Engineer: The target is a lipoprotein from Streptomyces.

Its sequence is: MTAACAALLVATSGSAQAASWDFKNIQQNETLNEGPVIGSAKWTDAGDKLTVCDKRADGKSVAVYVVNRHGHKVLLKVRALSKGKCASGTKDLDENKTYEWWVSHGNDGDDLIKISKP

The starting nanobody, numbered sequentially along the chain, is: DVQLVESGGGVVQPGGSLRLSCVASGYTLSNSVVGWYRQAPGKEREKVAHITHENIPIYADSAKGRFTISRDESKNTVYLQMNSLRPEDTAAYYCRAFITERQRYYWGQGTLVTVSS

The predicted pose of the binder on its target:
């Protein structure tokens, strides 16, 4: 317990997470590389989890959502409400299918940020 | 390499129509998400519309009911049909496409639309 306690606390908190993708700096008008950073998002294989964080105090929330490529149906949408807040959601996605990942920020128009399998 | 070239811009009176074309070379657009954006002088660039790889159109509020986005796969071209044009539609119009192999967008050089009496 004593030796395991110290090693466990450091090792488990320092262990790498198996994220399929991780966008640490999503910019407003992402495809233009001209806007401020509005948030971050990552998809973690373990637990099939989408985590979204809001990084800007602009009165707008940041959401990321995943759609299937056929029919453009939203399968999961996660919204972080304000700067410094994060939110998470889970969805069992088919590991053999390709999905689209989109960001929404106020009325700025949604942008596609990634096309990938989970 | 991938190039996108817009055409069809010009000067038109209020209430008029224009059809913009975005032709791709070096890449086949049939499976790409393609969009139209515009930037008026002194304004931020804004999305007008995009079309999914299944040809499902999605429009910004400013474009709904007046503009139509479409794809002609045989010509590797995406169109923006703009009807009932207003002076506030005056802008440079840009197409862009998401290239999956590079996980990024490519932009065209733009075509100018001027709506004035």
């Amino acid at each position: 317990m004593t030796a395991a306690c110290a090693a466990l606390l450091v090792a488990t908190s320092g262990s790498a997470q198996a994220a399929s993708w991780d966008f640490k700096n999503i910019q407003q008008n992402e495809t233009l590389n001209e806007g401020p950073v509005i948030g971050s998002a990552k998809w973690t294989d373990a637990g099939d989890k989408l985590t979204v964080c809001d990084k800007r105090a602009d009165g707008k929330s940041v959401a990321v959502y995943v759609v299937n490529r056929h029919g453009h149906k939203v399968l999961l949408k996660v919204r972080a409400l304000s700067k410094g807040k994060c939110a998470s959601g889970t969805k069992d996605l088919d590991e053999n299918k390709t999905y689209e990942w989109w960001v929404s920020h106020g009325n700025d128009g949604d942008d596609l940020i990634k096309i990938s399998k989970p | 390499d991938v190039q996108l070239v817009e055409s069809g811009g010009g000067v038109v009176q209020p209430g008029g129509s224009l059809r913009l074309s975005c032709v791709a070379s070096g890449y086949t657009l049939s499976n790409s998400v393609v969009g139209w954006y515009r930037q008026a002088p002194g304004k931020e660039r804004e999305k007008v519309a995009h079309i999914t790889h299944e040809n499902i159109p999605i429009y910004a509020d400013s474009a709904k009911g007046r503009f139509t986005i479409s794809r002609d796969e045989s010509k590797n071209t995406v169109y923006l049909q703009m009807n009932s044009l207003r002076p506030e539609d005056t802008a440079a119009y840009y197409c862009r496409a998401f290239i999956t192999e590079r996980q990024r967008y490519y932009w065209g050089q733009g075509t100018l639309v001027t709506v004035s009496s």

Analyst: Every structure and binding outcome here is predicted, not measured.

Engineer: What does H53A do in the binder's CDR2?

Analyst: It leaves predicted binding about the same. His53 lies against the target's Arg69 and hydrogen-bonds to its side chain and backbone, while alanine only grazes the target's Arg69 and Glu100. Those bonds seem dispensable here, but without a gain, histidine stays.

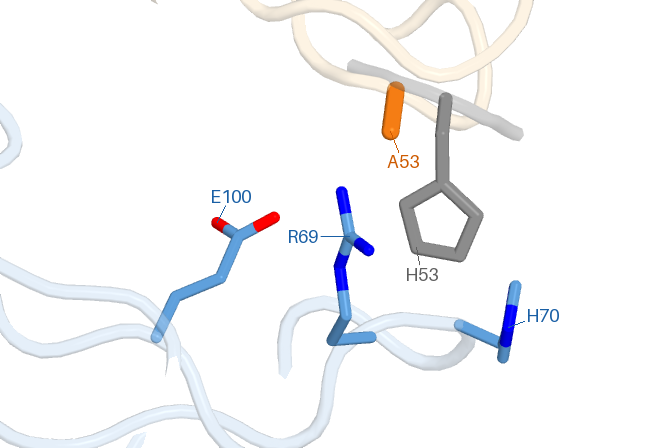
H53A near target Arg69, His70 and Glu100, with the old side chain gray, the new one orange and target residues blue. Throughout, dashed lines are the polar contacts of just the one model drawn; the description keeps to bonds found in a majority of the models.

Engineer: And F98S, in CDR3?

Analyst: That is predicted to impair binding severely. Phe98 covers a target strand from Leu112 through Ile115, and with serine the binder has no reliable placement. A small polar group probably cannot replace a ring on this largely hydrophobic stretch.

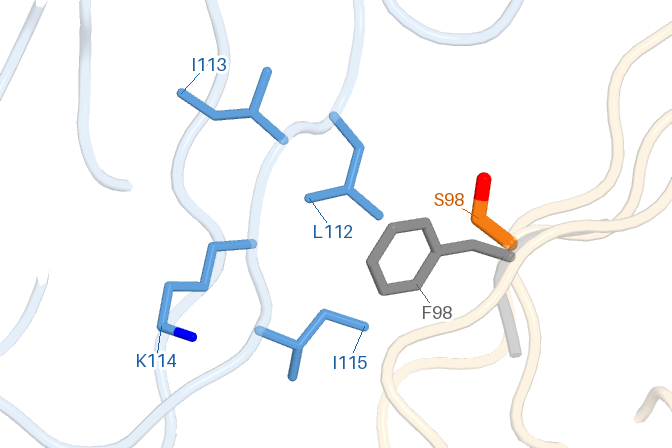
F98S laid onto the earlier design's pose, beside target Leu112 through Ile115.

Engineer: Suppose T52I and I58L in CDR2 come with R96L and Y105K in CDR3.

Analyst: The design is far inferior by the score, and its docking is uncertain. In the parent sequence, Arg96 forms a salt bridge with target Asp111, Tyr105 rests on target Thr31 and Leu112, and Thr52 meets target His72. Ile58 has no consistent partner. Losing the charge pair or the ring could be costly, but the mutations are not separated.

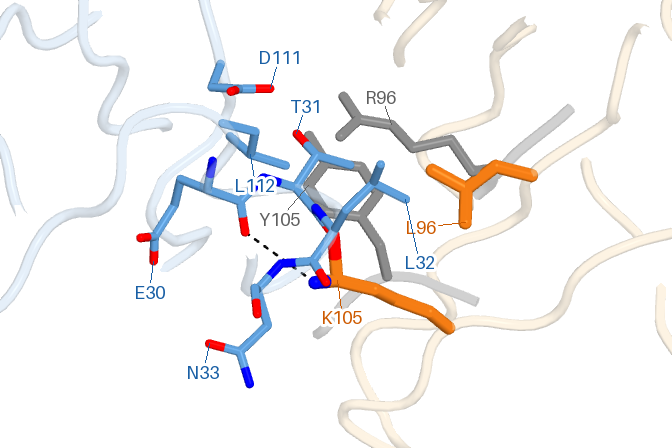
Y105K and R96L near target Thr31, Asp111 and Leu112.

Engineer: Back in CDR2, what about H53E?

Analyst: It is expected to hurt. No dependable arrangement emerges to show what replaces histidine's contacts with target Arg69. Since alanine is tolerated, the likely trouble is glutamate itself, perhaps its negative charge near target Glu100.

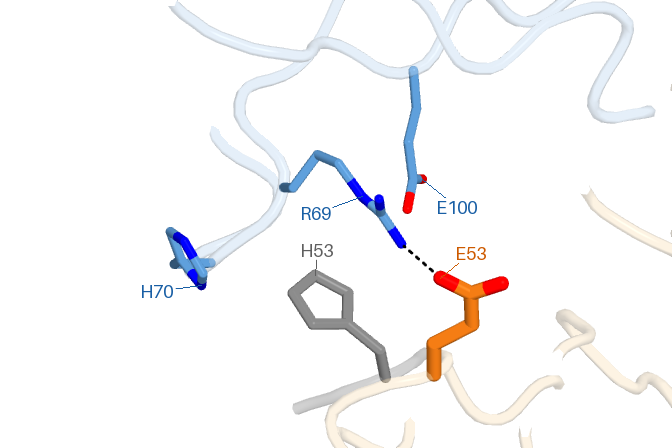
H53E beside target Arg69, His70 and Glu100.

Engineer: How does I58F, also in CDR2, fare?

Analyst: It is predicted to improve binding and enters the parent sequence. Isoleucine has no lasting contact, whereas phenylalanine reaches Gly109 in a target loop, where exposed backbone may suit a flat ring. Elsewhere, binder Thr52 leaves target His72, and binder His53 trades a hydrogen bond to the side chain of target Arg69 for one to Glu100.

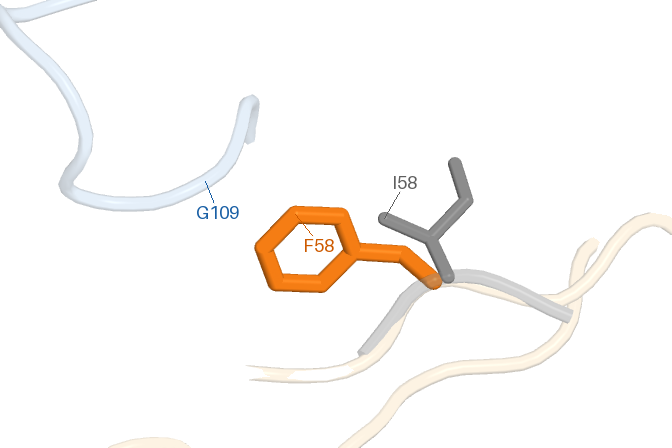
I58F near target Gly109, with the old binder laid onto the new pose.

Engineer: What happens on adding T52R in the same loop?

Analyst: This design is superior by the score, so Arg52 is carried forward. Both threonine and arginine touch Trp102 on a target strand, though the longer side chain may cover the ring better. Binder His53 also shifts from target Arg69 to His70 and Gly71, while binder Glu54 loses its hydrogen bond to His70, so the benefit could be partly indirect.

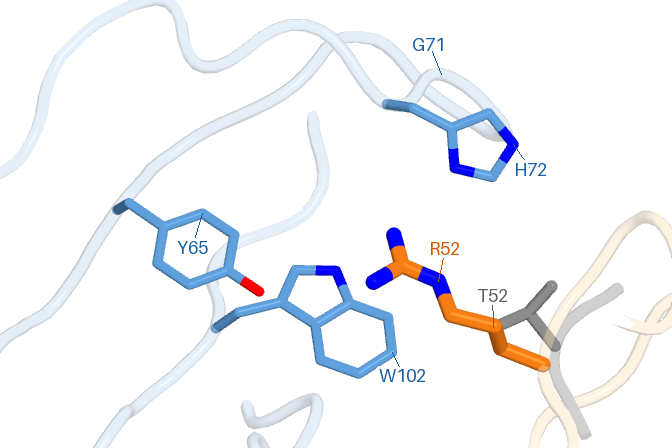
T52R among target Tyr65, Gly71, His72 and Trp102.

Engineer: Take N31Q in CDR1, F58N in CDR2, and Q103N and Y105G in CDR3.

Analyst: Together they are expected to hurt badly, leaving no trustworthy complex. In the parent sequence, Phe58 sits on target Asp108 and Gly109, Gln103 and Tyr105 hydrogen-bond to the target backbone at Ile115 and Leu112 respectively, and Asn31 just brushes target His70. Removing two aromatic rings is a plausible cause, though no single mutation can be blamed.

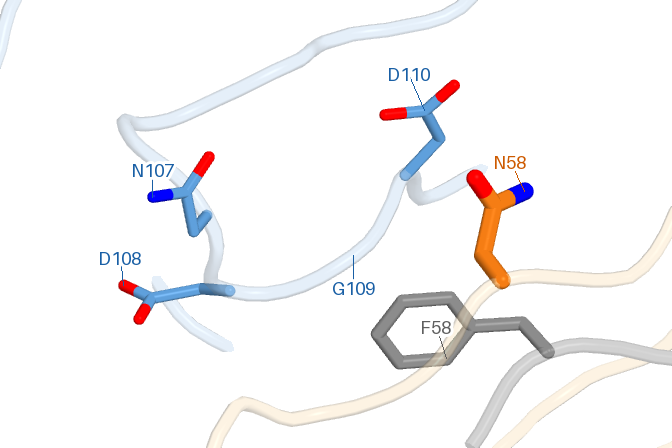
F58N beside the target loop from Asn107 to Asp110.

Engineer: Does E101D, in CDR3, make a difference?

Analyst: It is predicted to impair binding. Neither acid keeps contact with the target. Binder Tyr37 gains a hydrogen bond to target Asp111, but binder Val33 leaves target Leu112, and binder His53 loses its bond to the backbone of target His70 and its contact with Gly71. The contacts do not explain how a shorter acid causes this.

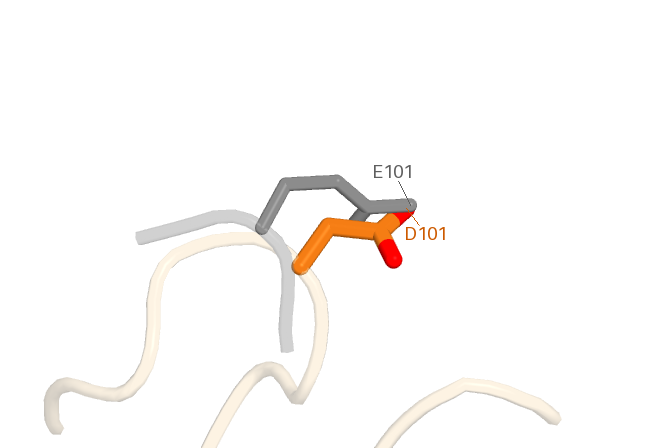
E101D, with no target residue close enough to draw.

Engineer: What about E54G, in CDR2?

Analyst: It is about level by the score, so the parent sequence stands. Glycine gives up glutamate's hydrogen bond to target His72, and binder His53 loses contact with target Gly71 and Glu100. These interactions apparently contribute little on balance.

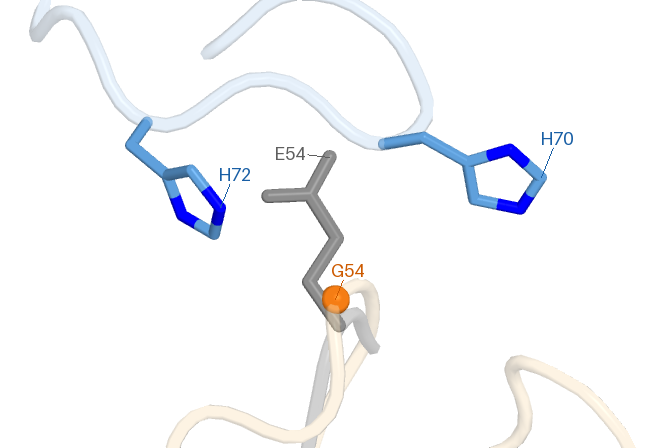
E54G near target His70 and His72.

Engineer: And R96H, in CDR3?

Analyst: Expect it to hurt greatly. Arg96 pairs with target Asp111 and hydrogen-bonds to the backbone of target Asn29, whereas the histidine design cannot be placed with confidence. Histidine is shorter and mostly uncharged, which suggests that this position needs arginine's reach, its charge or both.

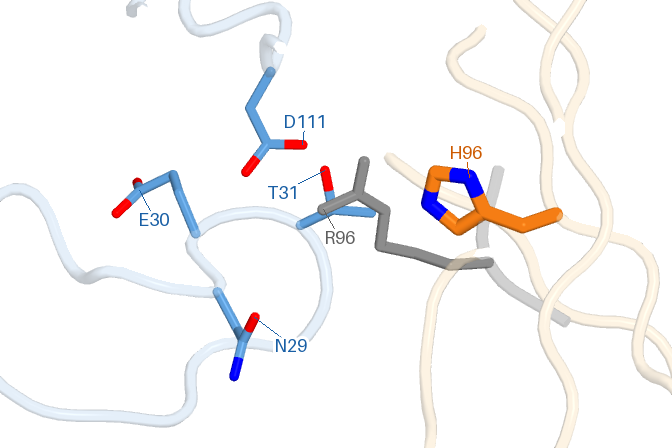
R96H near target Asn29, Glu30, Thr31 and Asp111.

Engineer: How about V33I in CDR1, E54T and I56V in CDR2, and F98D in CDR3?

Analyst: By the score, that design is far inferior, with no settled binding position. In the parent sequence, Val33 touches target Trp102 and Leu112, Glu54 and Ile56 meet target His72, and Phe98 covers target Leu112, Ile113 and Ile115. Aspartate likely suits that hydrophobic strand poorly, consistent with F98S, although the other mutations may contribute.

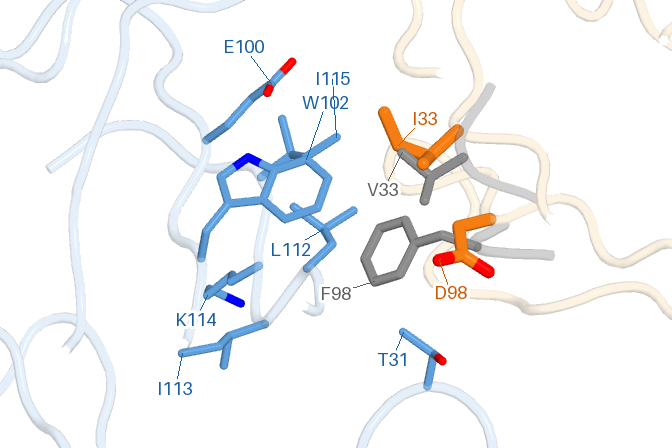
F98D and V33I near target Trp102 and Leu112 through Ile115.

Engineer: Consider T28S in CDR1, E54G and I56L in CDR2, and T100D in CDR3.

Analyst: The combination is expected to help, and all four join the parent sequence. Asp100 keeps threonine's contact with target Ile115 and adds a salt bridge to Arg69 in a target loop. Leu56 rests on target His72 as isoleucine does, Gly54 drops the bond to that histidine, and position 28 has no steady partner either way. The new charge pair is a plausible explanation, but no design tests it alone.

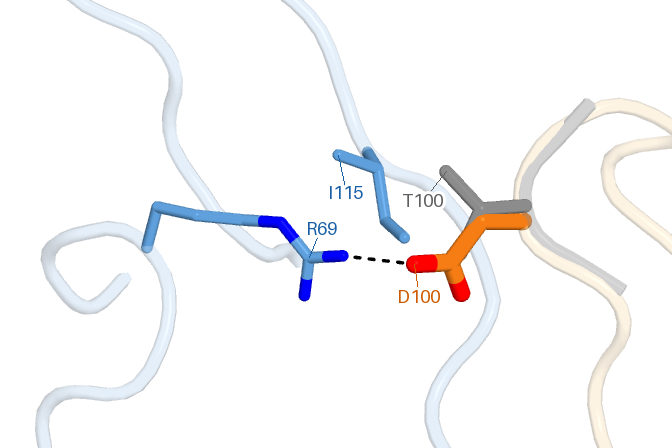
T100D beside target Arg69 and Ile115.

Engineer: What does R52L do in CDR2?

Analyst: The prediction is that it impairs binding. In the current parent sequence, Arg52 lies against target Trp102 and also hydrogen-bonds to target Tyr65. Leucine keeps only the tryptophan contact. With threonine also inferior, the position seems to favor a long side chain with a polar tip.

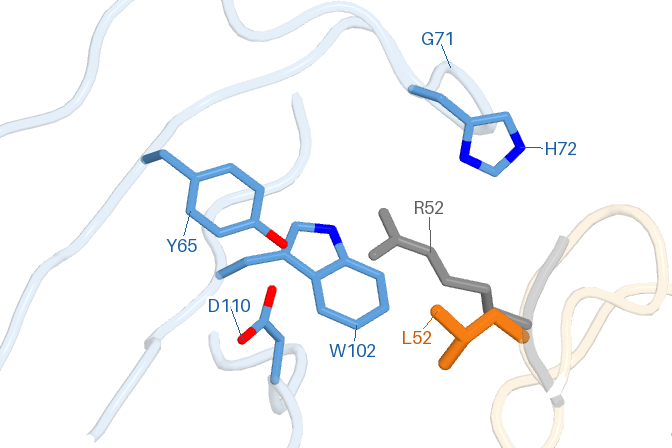
R52L near target Tyr65, His72 and Trp102.

Engineer: And N31G in CDR1, L56G and F58V in CDR2, and Y105N in CDR3?

Analyst: These are predicted to impair binding sharply, and the complex is unresolved. In the parent sequence, Asn31 hydrogen-bonds to target His70, Leu56 meets target His72, Phe58 covers target Asp108 and Gly109, and Tyr105 touches target Glu30 and Leu112. Every replacement is smaller, so the design probably loses packing at several sites, in unknown shares.

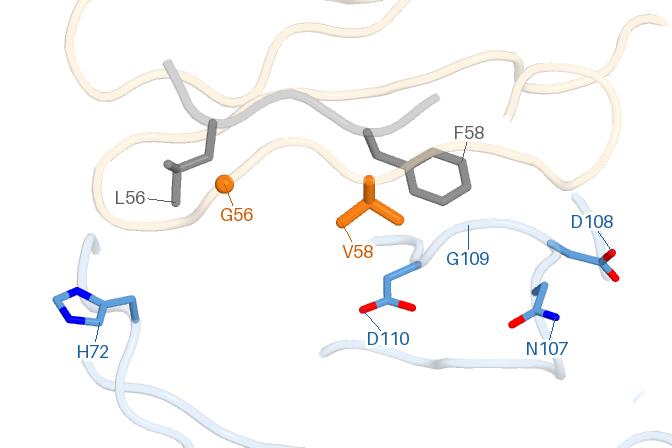
F58V and L56G near target His72 and Asn107 through Asp110.

Engineer: How does F98W, in CDR3, compare?

Analyst: It is expected neither to help nor to hurt, and Phe98 stays. Tryptophan covers the same target Leu112, Ile113 and Ile115, while packing lapses between binder Asn31 and target His70, and between binder Asp100 and target Ile115. The strand appears to accept either aromatic side chain without rewarding extra bulk.

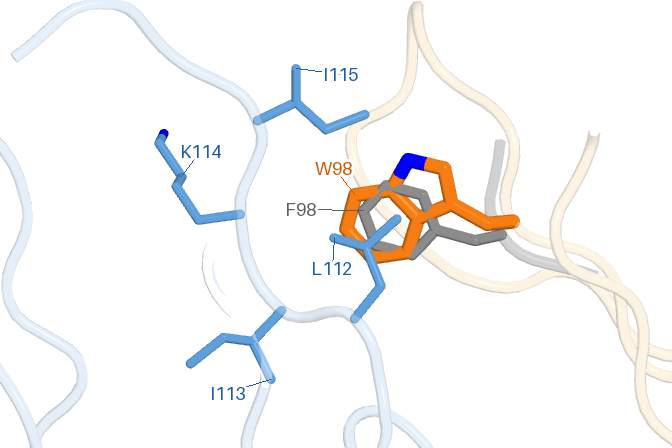
F98W beside target Leu112 through Ile115.

Engineer: What about L56Y, in CDR2?

Analyst: The two designs are comparable by the score, so leucine remains. Tyrosine leans on target His72 just as leucine does. A new hydrogen bond from the binder's framework Trp107 to the backbone of target Glu30 brings no evident advantage.

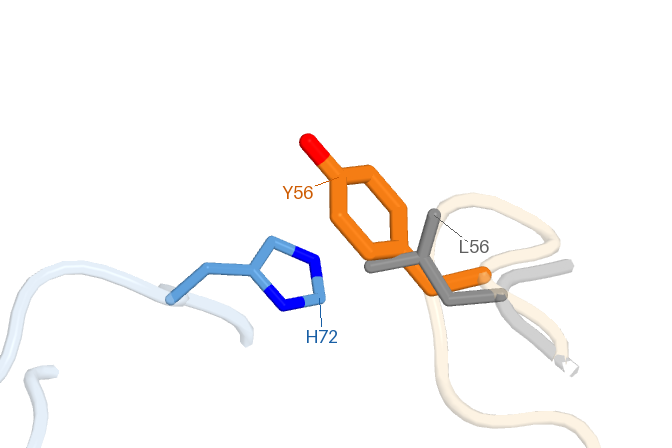
L56Y beside target His72.

Engineer: Which design comes out best overall?

Analyst: The one carrying T28S, T52R, E54G, I56L, I58F and T100D. It is far superior to the start by the score, and its interface is predicted with confidence.

Its sequence is: DVQLVESGGGVVQPGGSLRLSCVASGYSLSNSVVGWYRQAPGKEREKVAHIRHGNLPFYADSAKGRFTISRDESKNTVYLQMNSLRPEDTAAYYCRAFIDERQRYYWGQGTLVTVSS

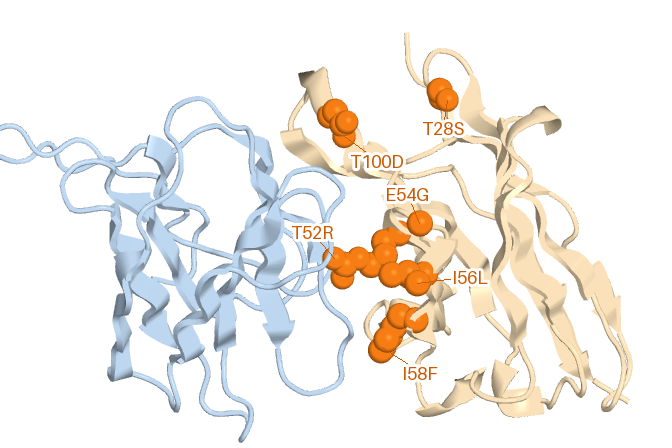
The whole final complex, with the target pale blue, the binder pale orange and side chains that differ from the start as orange spheres.

Engineer: So what does this target want from a binder?

Analyst: The predictions most clearly favor two CDR3 features: phenylalanine or tryptophan at 98, over the target strand from Leu112 to Ile115, and arginine at 96, paired with target Asp111. In CDR2 they favor phenylalanine at 58 against target Asp108 and Gly109, and arginine at 52 against target Trp102 and Tyr65.

Binder Asp100 opposite target Arg69 and binder Tyr105 on target Leu112 also look useful, though that evidence comes only from combined mutations. There appears to be more freedom at binder position 54, which tolerates glycine, and at 56, which accepts leucine or tyrosine.

The predictions argue against small polar residues at 98, histidine at 96, leucine at 52, glutamate at 53 and aspartate at 101, and against shrinking several contacting side chains at once.